# A minibinder against 5-formyltetrahydrofolate cyclo-ligase

The binder covers two neighbouring patches on 5-formyltetrahydrofolate cyclo-ligase from Eubacteriales. One is the start of a helix that presents a proline, a threonine and a tyrosine. The other is a cluster of basic side chains beside a phenylalanine. All structures and outcomes here are computed, and none is measured at the bench.

Target sequence: MNMNNCITDKKTQRNEIRSRLQQSSPTYCYSSDQLIFQSIITLPEYQNASMIFCYVSVKKEVDTRRLLKQAWADGKRTAVPRCIDKGIMEPYEITSFNDLIPGLYNIPEPAKHCPPVNLADIDFAIVPCLSCDRKRRRLGHGGGYYDRTLAKLTAPSAALCREQLLLDEVSCEEHDQSVSILITENTIYR

Starting binder: MSKALLDAAKEAFELASDLAKDPTPDNIAAFAQYFDRFVFTNEGKKEEAMEALKEVFKKLGREEQLEVVKLSYKLLDPEAREFLKKLVSEVQS

Predicted complex (target, then binder):
């Protein structure tokens, strides 16, 4: 690696990761998601949280639907993102999957009746990523939504990333935010 | 019943059909993961979800339906496991 860590722009990194994800088998995705789920529920951050902010997984993302269901069974409240404007999202509370409606880009979002949640009331946040590195720098889909939210969040945050999708080093920009915890099927990075 | 629900049920059927035709570990995992998510997503409207699935699952043969249950059993969440067993029971009458 050269002095500048052989930095590849984020667009190139996203294309590489999307290719790896396309090649990931359903068996690997299923087994890794189950192990990641088991790791999340053992974390003190999860166990102590009353309000969890969590994305609603789609397609081949690391599954969070089982996690949301478990959170409710454990007596926890959950908030999920709604896109308010370009690059802006806010958390809204859901109490069941019936609170979700089809949103823009086929992403489920909370229905109009769902109350907003203040970021200060979130105890633990689960955020999506395309990739992450072992220093917990995340590579997102490119809209900056989670970087803005992470910058305002005082609670610990976790990114969920399958081991096969990790990068040695995520390309960094000035406003990029790292997460408090990275969870793979093999390891919890703090 | 909504078009979105029927489309989701059709996808569950297609994965079940693929599993029945070619019972590889990948096809089993693909069906089980999708079916778990279908059941979780529709937990507040299980009757409507059941009717949508019945409309499409009746197209599987009797032996295929039983094989889908058998092969996916271990991977399915317990709630989804019971929902699938009920679906097959109702389709076969």
């Amino acid at each position: 690696m050269n002095m500048n860590n052989c930095i590849t722009d984020k667009k190139t990194q996203r294309n590489e990761i999307r290719s790896r994800l396309q090649q990931s088998s359903p068996t690997y995705c299923y087994s890794s998601d189950q192990l990641i789920f088991q790791s999340i529920i053992t974390l003190p951050e999860y166990q102590n949280a009353s309000m969890i902010f969590c994305y609603v997984s789609v397609k081949k993302e690391v599954d969070t639907r089982r996690l949301l269901k478990q959170a409710w069974a454990d007596g926890k409240r959950t908030a999920v993102p709604r896109c308010i404007d370009k690059g802006i999202m806010e958390p809204y509370e859901i109490t069941s999957f019936n609170d979700l409606i089809p949103g823009l880009y086929n992403i489920p979002e909370p229905a109009k009746h769902c109350p907003p949640v203040n970021l200060a009331d979130i105890d633990f946040a689960i955020v999506p990523c395309l990739s992450c590195d072992r220093k917990r720098r995340r590579l997102g889909h490119g809209g900056g939504y989670y970087d803005r939210t992470l910058a305002k969040l005082t609670a610990p945050s976790a990114a969920l990333c399958r081991e096969q999708l990790l990068l040695d080093e995520v390309s960094c920009e000035e406003h990029d935010q790292s997460v408090s915890i990275l969870i793979t099927e093999n390891t919890i990075y703090r | 019943m909504s078009k979105a629900l029927l489309d989701a049920a059709k996808e569950a059927f297609e994965l079940a059909s693929d599993l029945a035709k070619d019972p590889t570990p990948d096809n089993i995992a693909a069906f089980a993961q999708y079916f778990d998510r279908f059941v979780f997503t529709n937990e507040g409207k299980k009757e409507e979800a059941m009717e949508a699935l019945k409309e499409v699952f009746k197209k599987l043969g009797r032996e295929e339906q039983l094989e889908v249950v058998k092969l996916s059993y271990k991977l399915l969440d317990p709630e989804a496991r019971e929902f699938l067993k009920k679906l097959v029971s109702e389709v076969q009458s």

The binder's helix 2 runs from target Pro26, Thr27 and Tyr30 to target Arg65, Arg66, Lys69 and Phe97. Each variant is compared with the baseline, the best design so far, which is initially the starting binder.

## Helix 2 and the following loop

G44T replaces a loop glycine that just grazes target Asn98. The variant underperforms in silico and is set aside. It cannot be placed reliably on the target, so the cause is uncertain, though the loop may need glycine's backbone freedom.

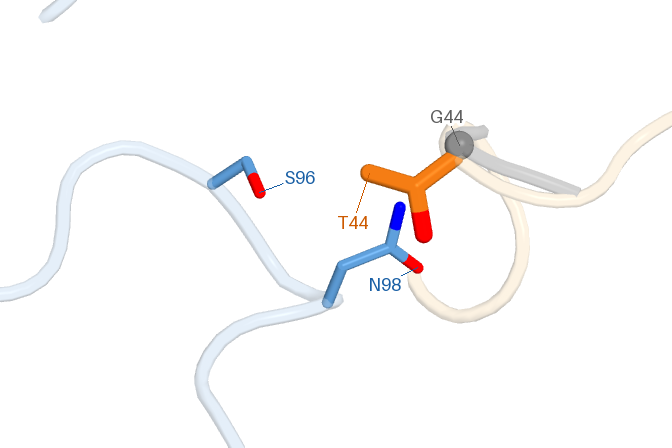
G44T laid onto the baseline pose near target Ser96 and Asn98, with the old side chain gray, the new one orange and target residues blue. In every panel, a dashed line is a polar contact in that particular model; the discussion ignores those that don't recur across predictions.

A29L enlarges a helix 2 alanine that rests against target Pro26. In silico it underperforms the baseline, which stays. No dependable binding mode emerges, perhaps because leucine needs more room than this close approach allows.

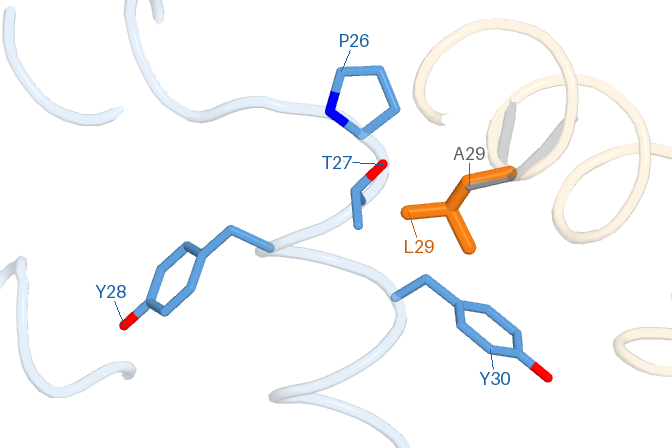
A29L laid onto the baseline pose, with target Pro26, Thr27, Tyr28 and Tyr30.

F40I changes a helix 2 phenylalanine that lies against target Arg65, Arg66, Lys69 and Phe97. This variant far outperforms the baseline in silico and takes its place. Ile40 keeps the same partners, while binder Gln33 and Asp36 gain contact with target Tyr30, and binder Glu43 with target Lys69. The smaller, branched side chain probably lets the whole helix seat better.

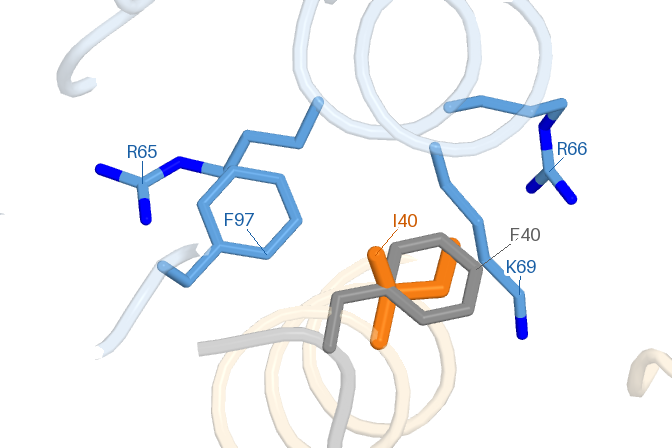
F40I among target Arg65, Arg66, Lys69 and Phe97.

A29G removes the methyl group that now touches target Pro26 and Thr27. The edit underperforms by a wide margin in silico and is dropped. The binder's placement becomes uncertain. Glycine gives up nonpolar contact and tends to destabilize helices, so with leucine also disfavored, alanine looks like the fitting size.

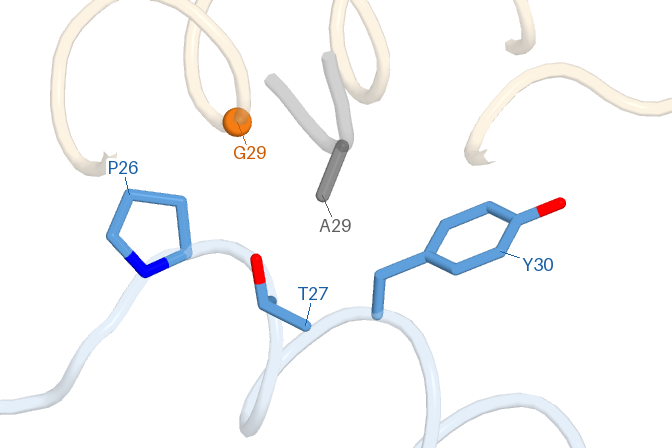
A29G beside target Pro26, Thr27 and Tyr30.

Q33S shortens a mid-helix glutamine that leans on target Tyr30 and hydrogen-bonds to target Asp33. It outperforms in silico and joins F40I in the baseline. Ser33 still meets Tyr30, but the hydrogen bond goes, as does a salt bridge from binder Arg37 to target Asp63. These losses do not explain the gain, though reduced crowding might.

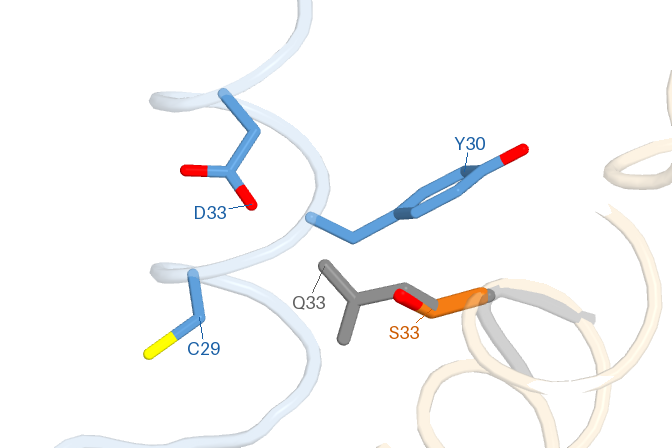
Q33S with target Cys29, Tyr30 and Asp33.

D36A, a turn further along, removes a carboxylate that hydrogen-bonds to target Tyr30 and pairs with target Arg66. The result underperforms in silico, so Asp36 stays. Ala36 makes no lasting contact, binder Ser33 leaves Tyr30, and binder Asp77 loses its salt bridge to Arg66, although the binder's Gly44 backbone gains a hydrogen bond to target Asn98. A polar group here may help organize the middle of the interface.

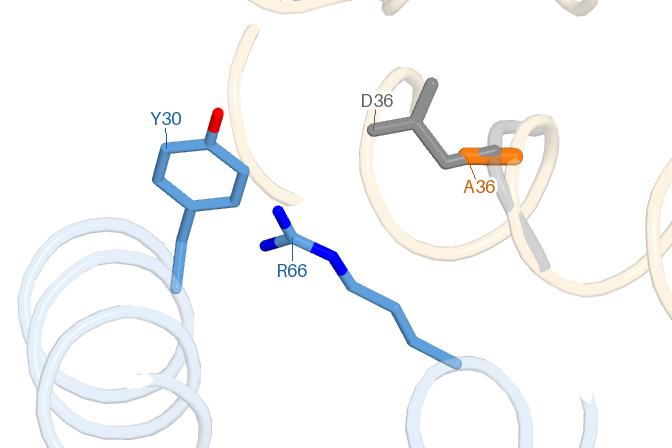
D36A with target Tyr30 and Arg66.

I40Y puts an aromatic ring where isoleucine meets target Arg65, Arg66, Lys69 and Phe97. In silico the variant underperforms heavily and is discarded. Tyr40 retains only Phe97, and binder Ser33 and Asp36 both lose target Tyr30. As with phenylalanine, the ring seems too bulky for the helix to settle.

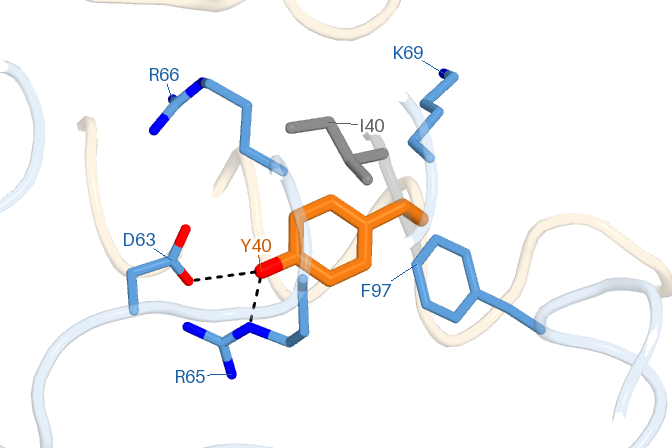
I40Y with target Asp63, Arg65, Arg66, Lys69 and Phe97.

## The ends of helix 2, and helix 5

D26E lengthens an aspartate near the start of helix 2 that sits against target Pro26 and hydrogen-bonds to the backbone and side chain of target Thr27. It underperforms in silico and is not kept. Glu26 preserves those interactions and also rests on Thr27, so the contacts offer no explanation. Holding a more flexible side chain in place may carry a cost.

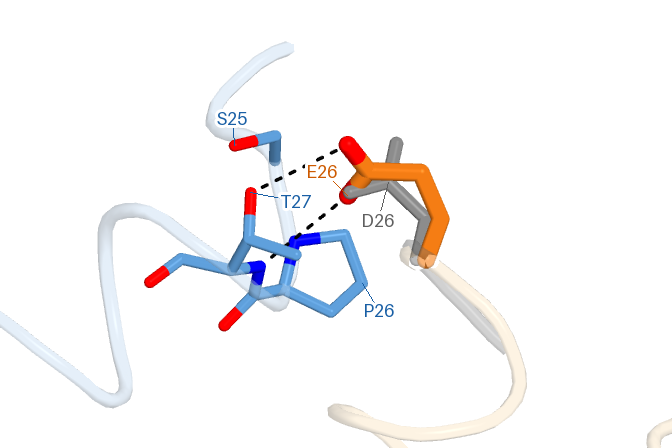
D26E beside target Ser25, Pro26 and Thr27.

E43W replaces a loop glutamate that lies along target Lys69 and forms a salt bridge with it. The variant ties in silico, leaving the baseline as it is. Trp43 finds no stable partner, while the backbone of binder Pro25 gains a hydrogen bond to target Thr27. This salt bridge appears dispensable.

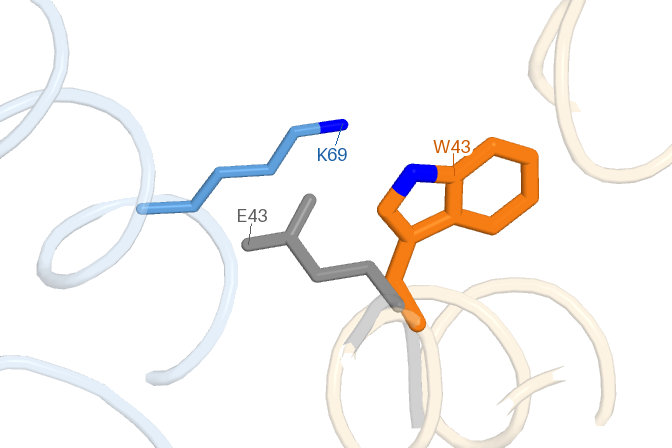
E43W near target Lys69.

D26Y swaps the aspartate at target Pro26 and Thr27 for a large aromatic residue. It underperforms sharply in silico, and Asp26 remains. The modelled complex has no trustworthy arrangement. Together with D26E, this suggests that the start of the target helix prefers a short hydrogen-bond acceptor.

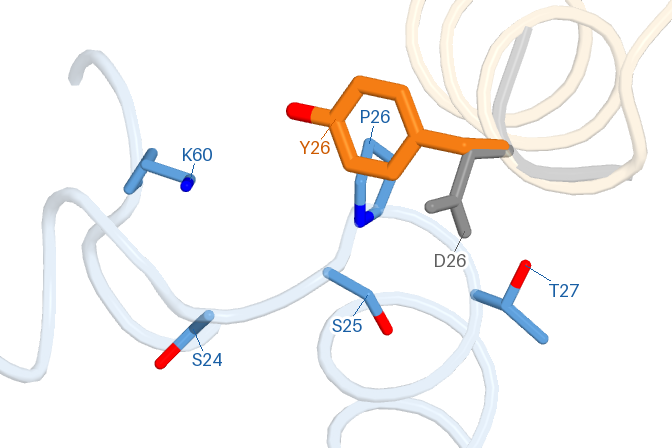
D26Y laid onto the baseline pose, with target Ser24, Ser25, Pro26, Thr27 and Lys60.

E79D shortens a helix 5 glutamate that pairs with target Lys69. In silico it runs level with the baseline and is not adopted. Asp79 keeps the salt bridge, and binder Pro25 gains its backbone bond to target Thr27. The flexible lysine can probably reach either acid.

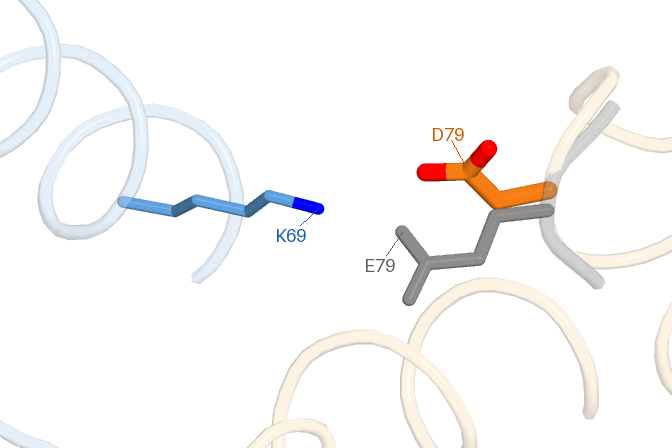
E79D with target Lys69.

I40L moves the branch point of the side chain that contacts target Arg65, Arg66, Lys69 and Phe97. The variant greatly underperforms in silico, so Ile40 stays. Leu40 reaches only Lys69, and binder Ser33 and Asp36 lose target Tyr30. Because leucine and isoleucine are isomers, shape appears to matter here beyond size or hydrophobicity.

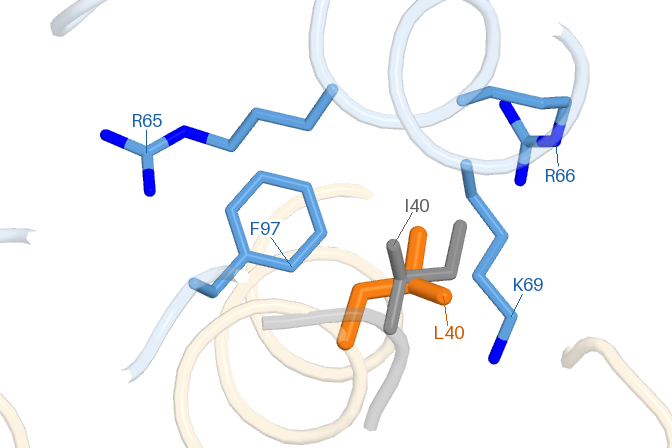
I40L among target Arg65, Arg66, Lys69 and Phe97.

S89E adds a charge at a helix 5 serine with no regular target partner. Performance in silico is about unchanged, and the edit is left out. Glu89 is also clear of the target, which likely accounts for the indifference.

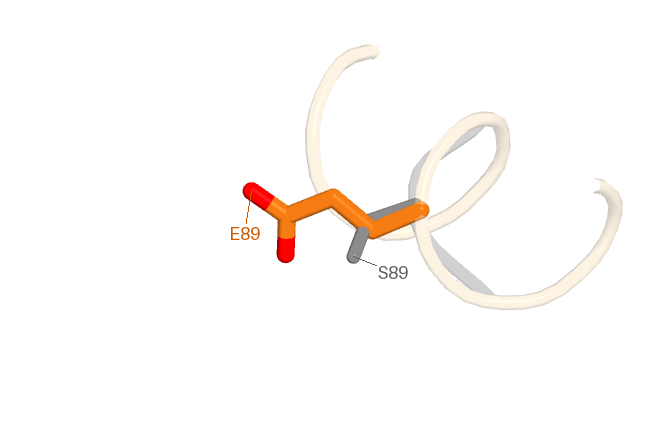
S89E, with no target residue close enough to be drawn.

## Helix 2 opposite the arginines

T41Y enlarges a threonine that hydrogen-bonds to target Arg65 and touches target Phe97. The variant matches the baseline in silico without replacing it. Tyr41 spreads over target Arg65, Phe97, Leu100 and Pro108 but lacks the hydrogen bond, and the two changes may cancel.

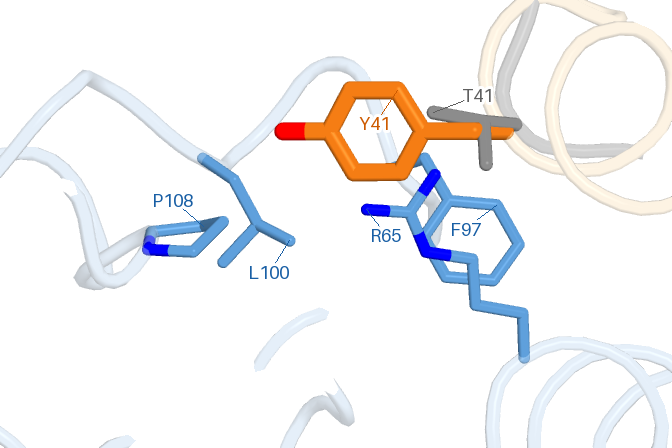
T41Y with target Arg65, Phe97, Leu100 and Pro108.

D36N neutralizes the aspartate that bonds to target Tyr30 and Arg66. In silico this edit outperforms the baseline, and it is carried forward. Asn36 only brushes those residues, binder Ser33 loses Tyr30, and binder Pro25 gains its backbone bond to target Thr27. That bond also appears in variants that bring no benefit, so the contacts leave the result unexplained. Given D36A, a polar group of this size may matter more than its charge.

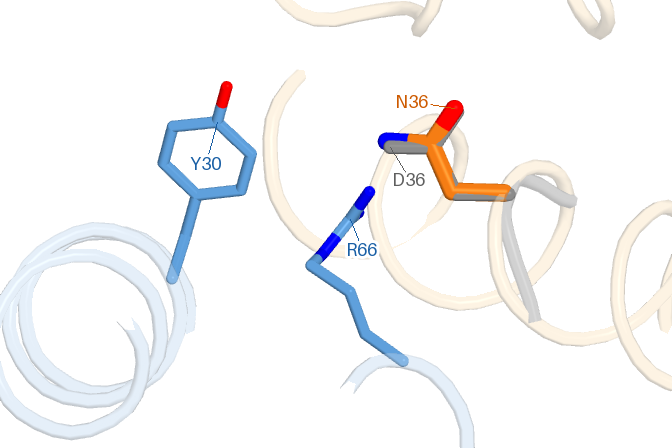
D36N with target Tyr30 and Arg66.

T41D places an acid where threonine hydrogen-bonds to target Arg65. Against the new baseline it underperforms in silico and is dropped. Asp41 forms a salt bridge with Arg65, but binder Arg37 shifts from target Asp63 toward that same positive charge. Binder Ile40 also loses target Arg66, and binder Glu43 no longer lies along target Lys69. The new ion pair seems to cost more in nearby packing than it returns.

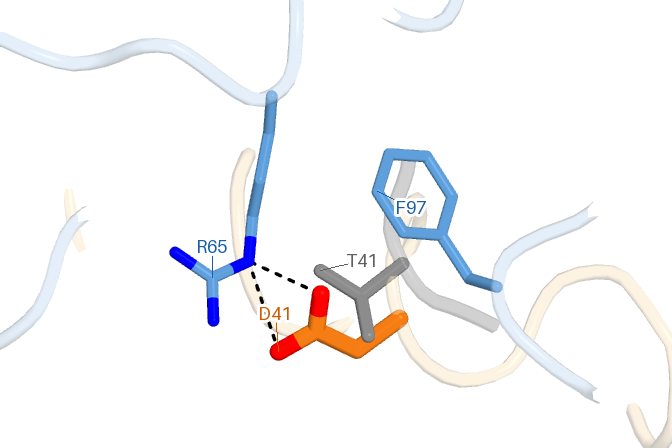
T41D with target Arg65 and Phe97.

R37G removes an arginine side chain that rests on target Asp63. The variant comes out about even in silico, and the baseline stands. Gly37 scarcely reaches target Arg65, while binder Thr41 trades its hydrogen bond to that residue for simple contact. Arg37 probably contributes little on balance beside such a basic patch.

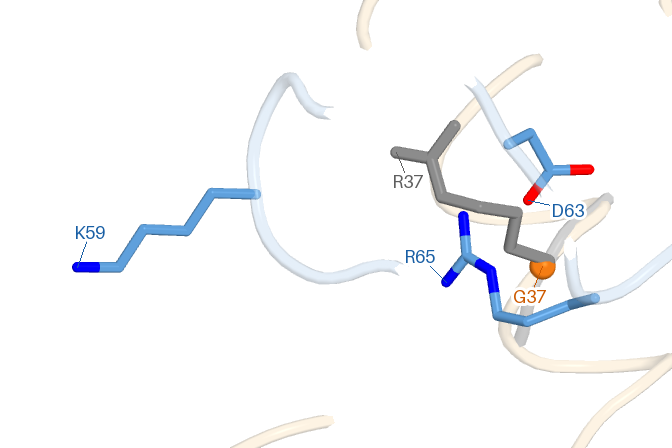
R37G with target Lys59, Asp63 and Arg65.

## The whole interface

The best design carries Q33S, D36N and F40I. It far outperforms the starting binder in silico, and its interface is predicted with confidence.

Final binder: MSKALLDAAKEAFELASDLAKDPTPDNIAAFASYFNRFVITNEGKKEEAMEALKEVFKKLGREEQLEVVKLSYKLLDPEAREFLKKLVSEVQS

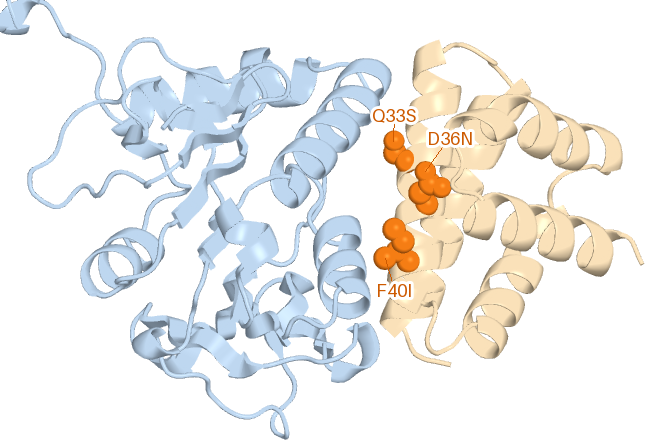
The final complex, with the target pale blue, the binder pale orange and the side chains changed by Q33S, D36N and F40I as orange spheres.

The predictions favor a helix that fits closely at both ends. Against target Pro26 and Thr27, they prefer a short acid at binder position 26 and alanine at 29. Against target Phe97 and the basic cluster, they strongly prefer isoleucine at binder position 40 over phenylalanine, tyrosine or leucine. In between, near target Tyr30, compact, neutral polar residues do best, with serine at binder position 33 and asparagine at 36.

Binder Leu75 at target Tyr30 and binder Asp77 at target Arg66 add modelled contacts, but their importance is untested. Binder positions 37, 41, 43, 79 and 89 each tolerate a substitution. On the binder, the predictions argue against larger side chains at 26 and 29, glycine at 29, alanine at 36, aspartate at 41 and threonine in place of Gly44. Although much of this surface is positively charged, predicted binding appears to depend more on side-chain shape than on additional salt bridges.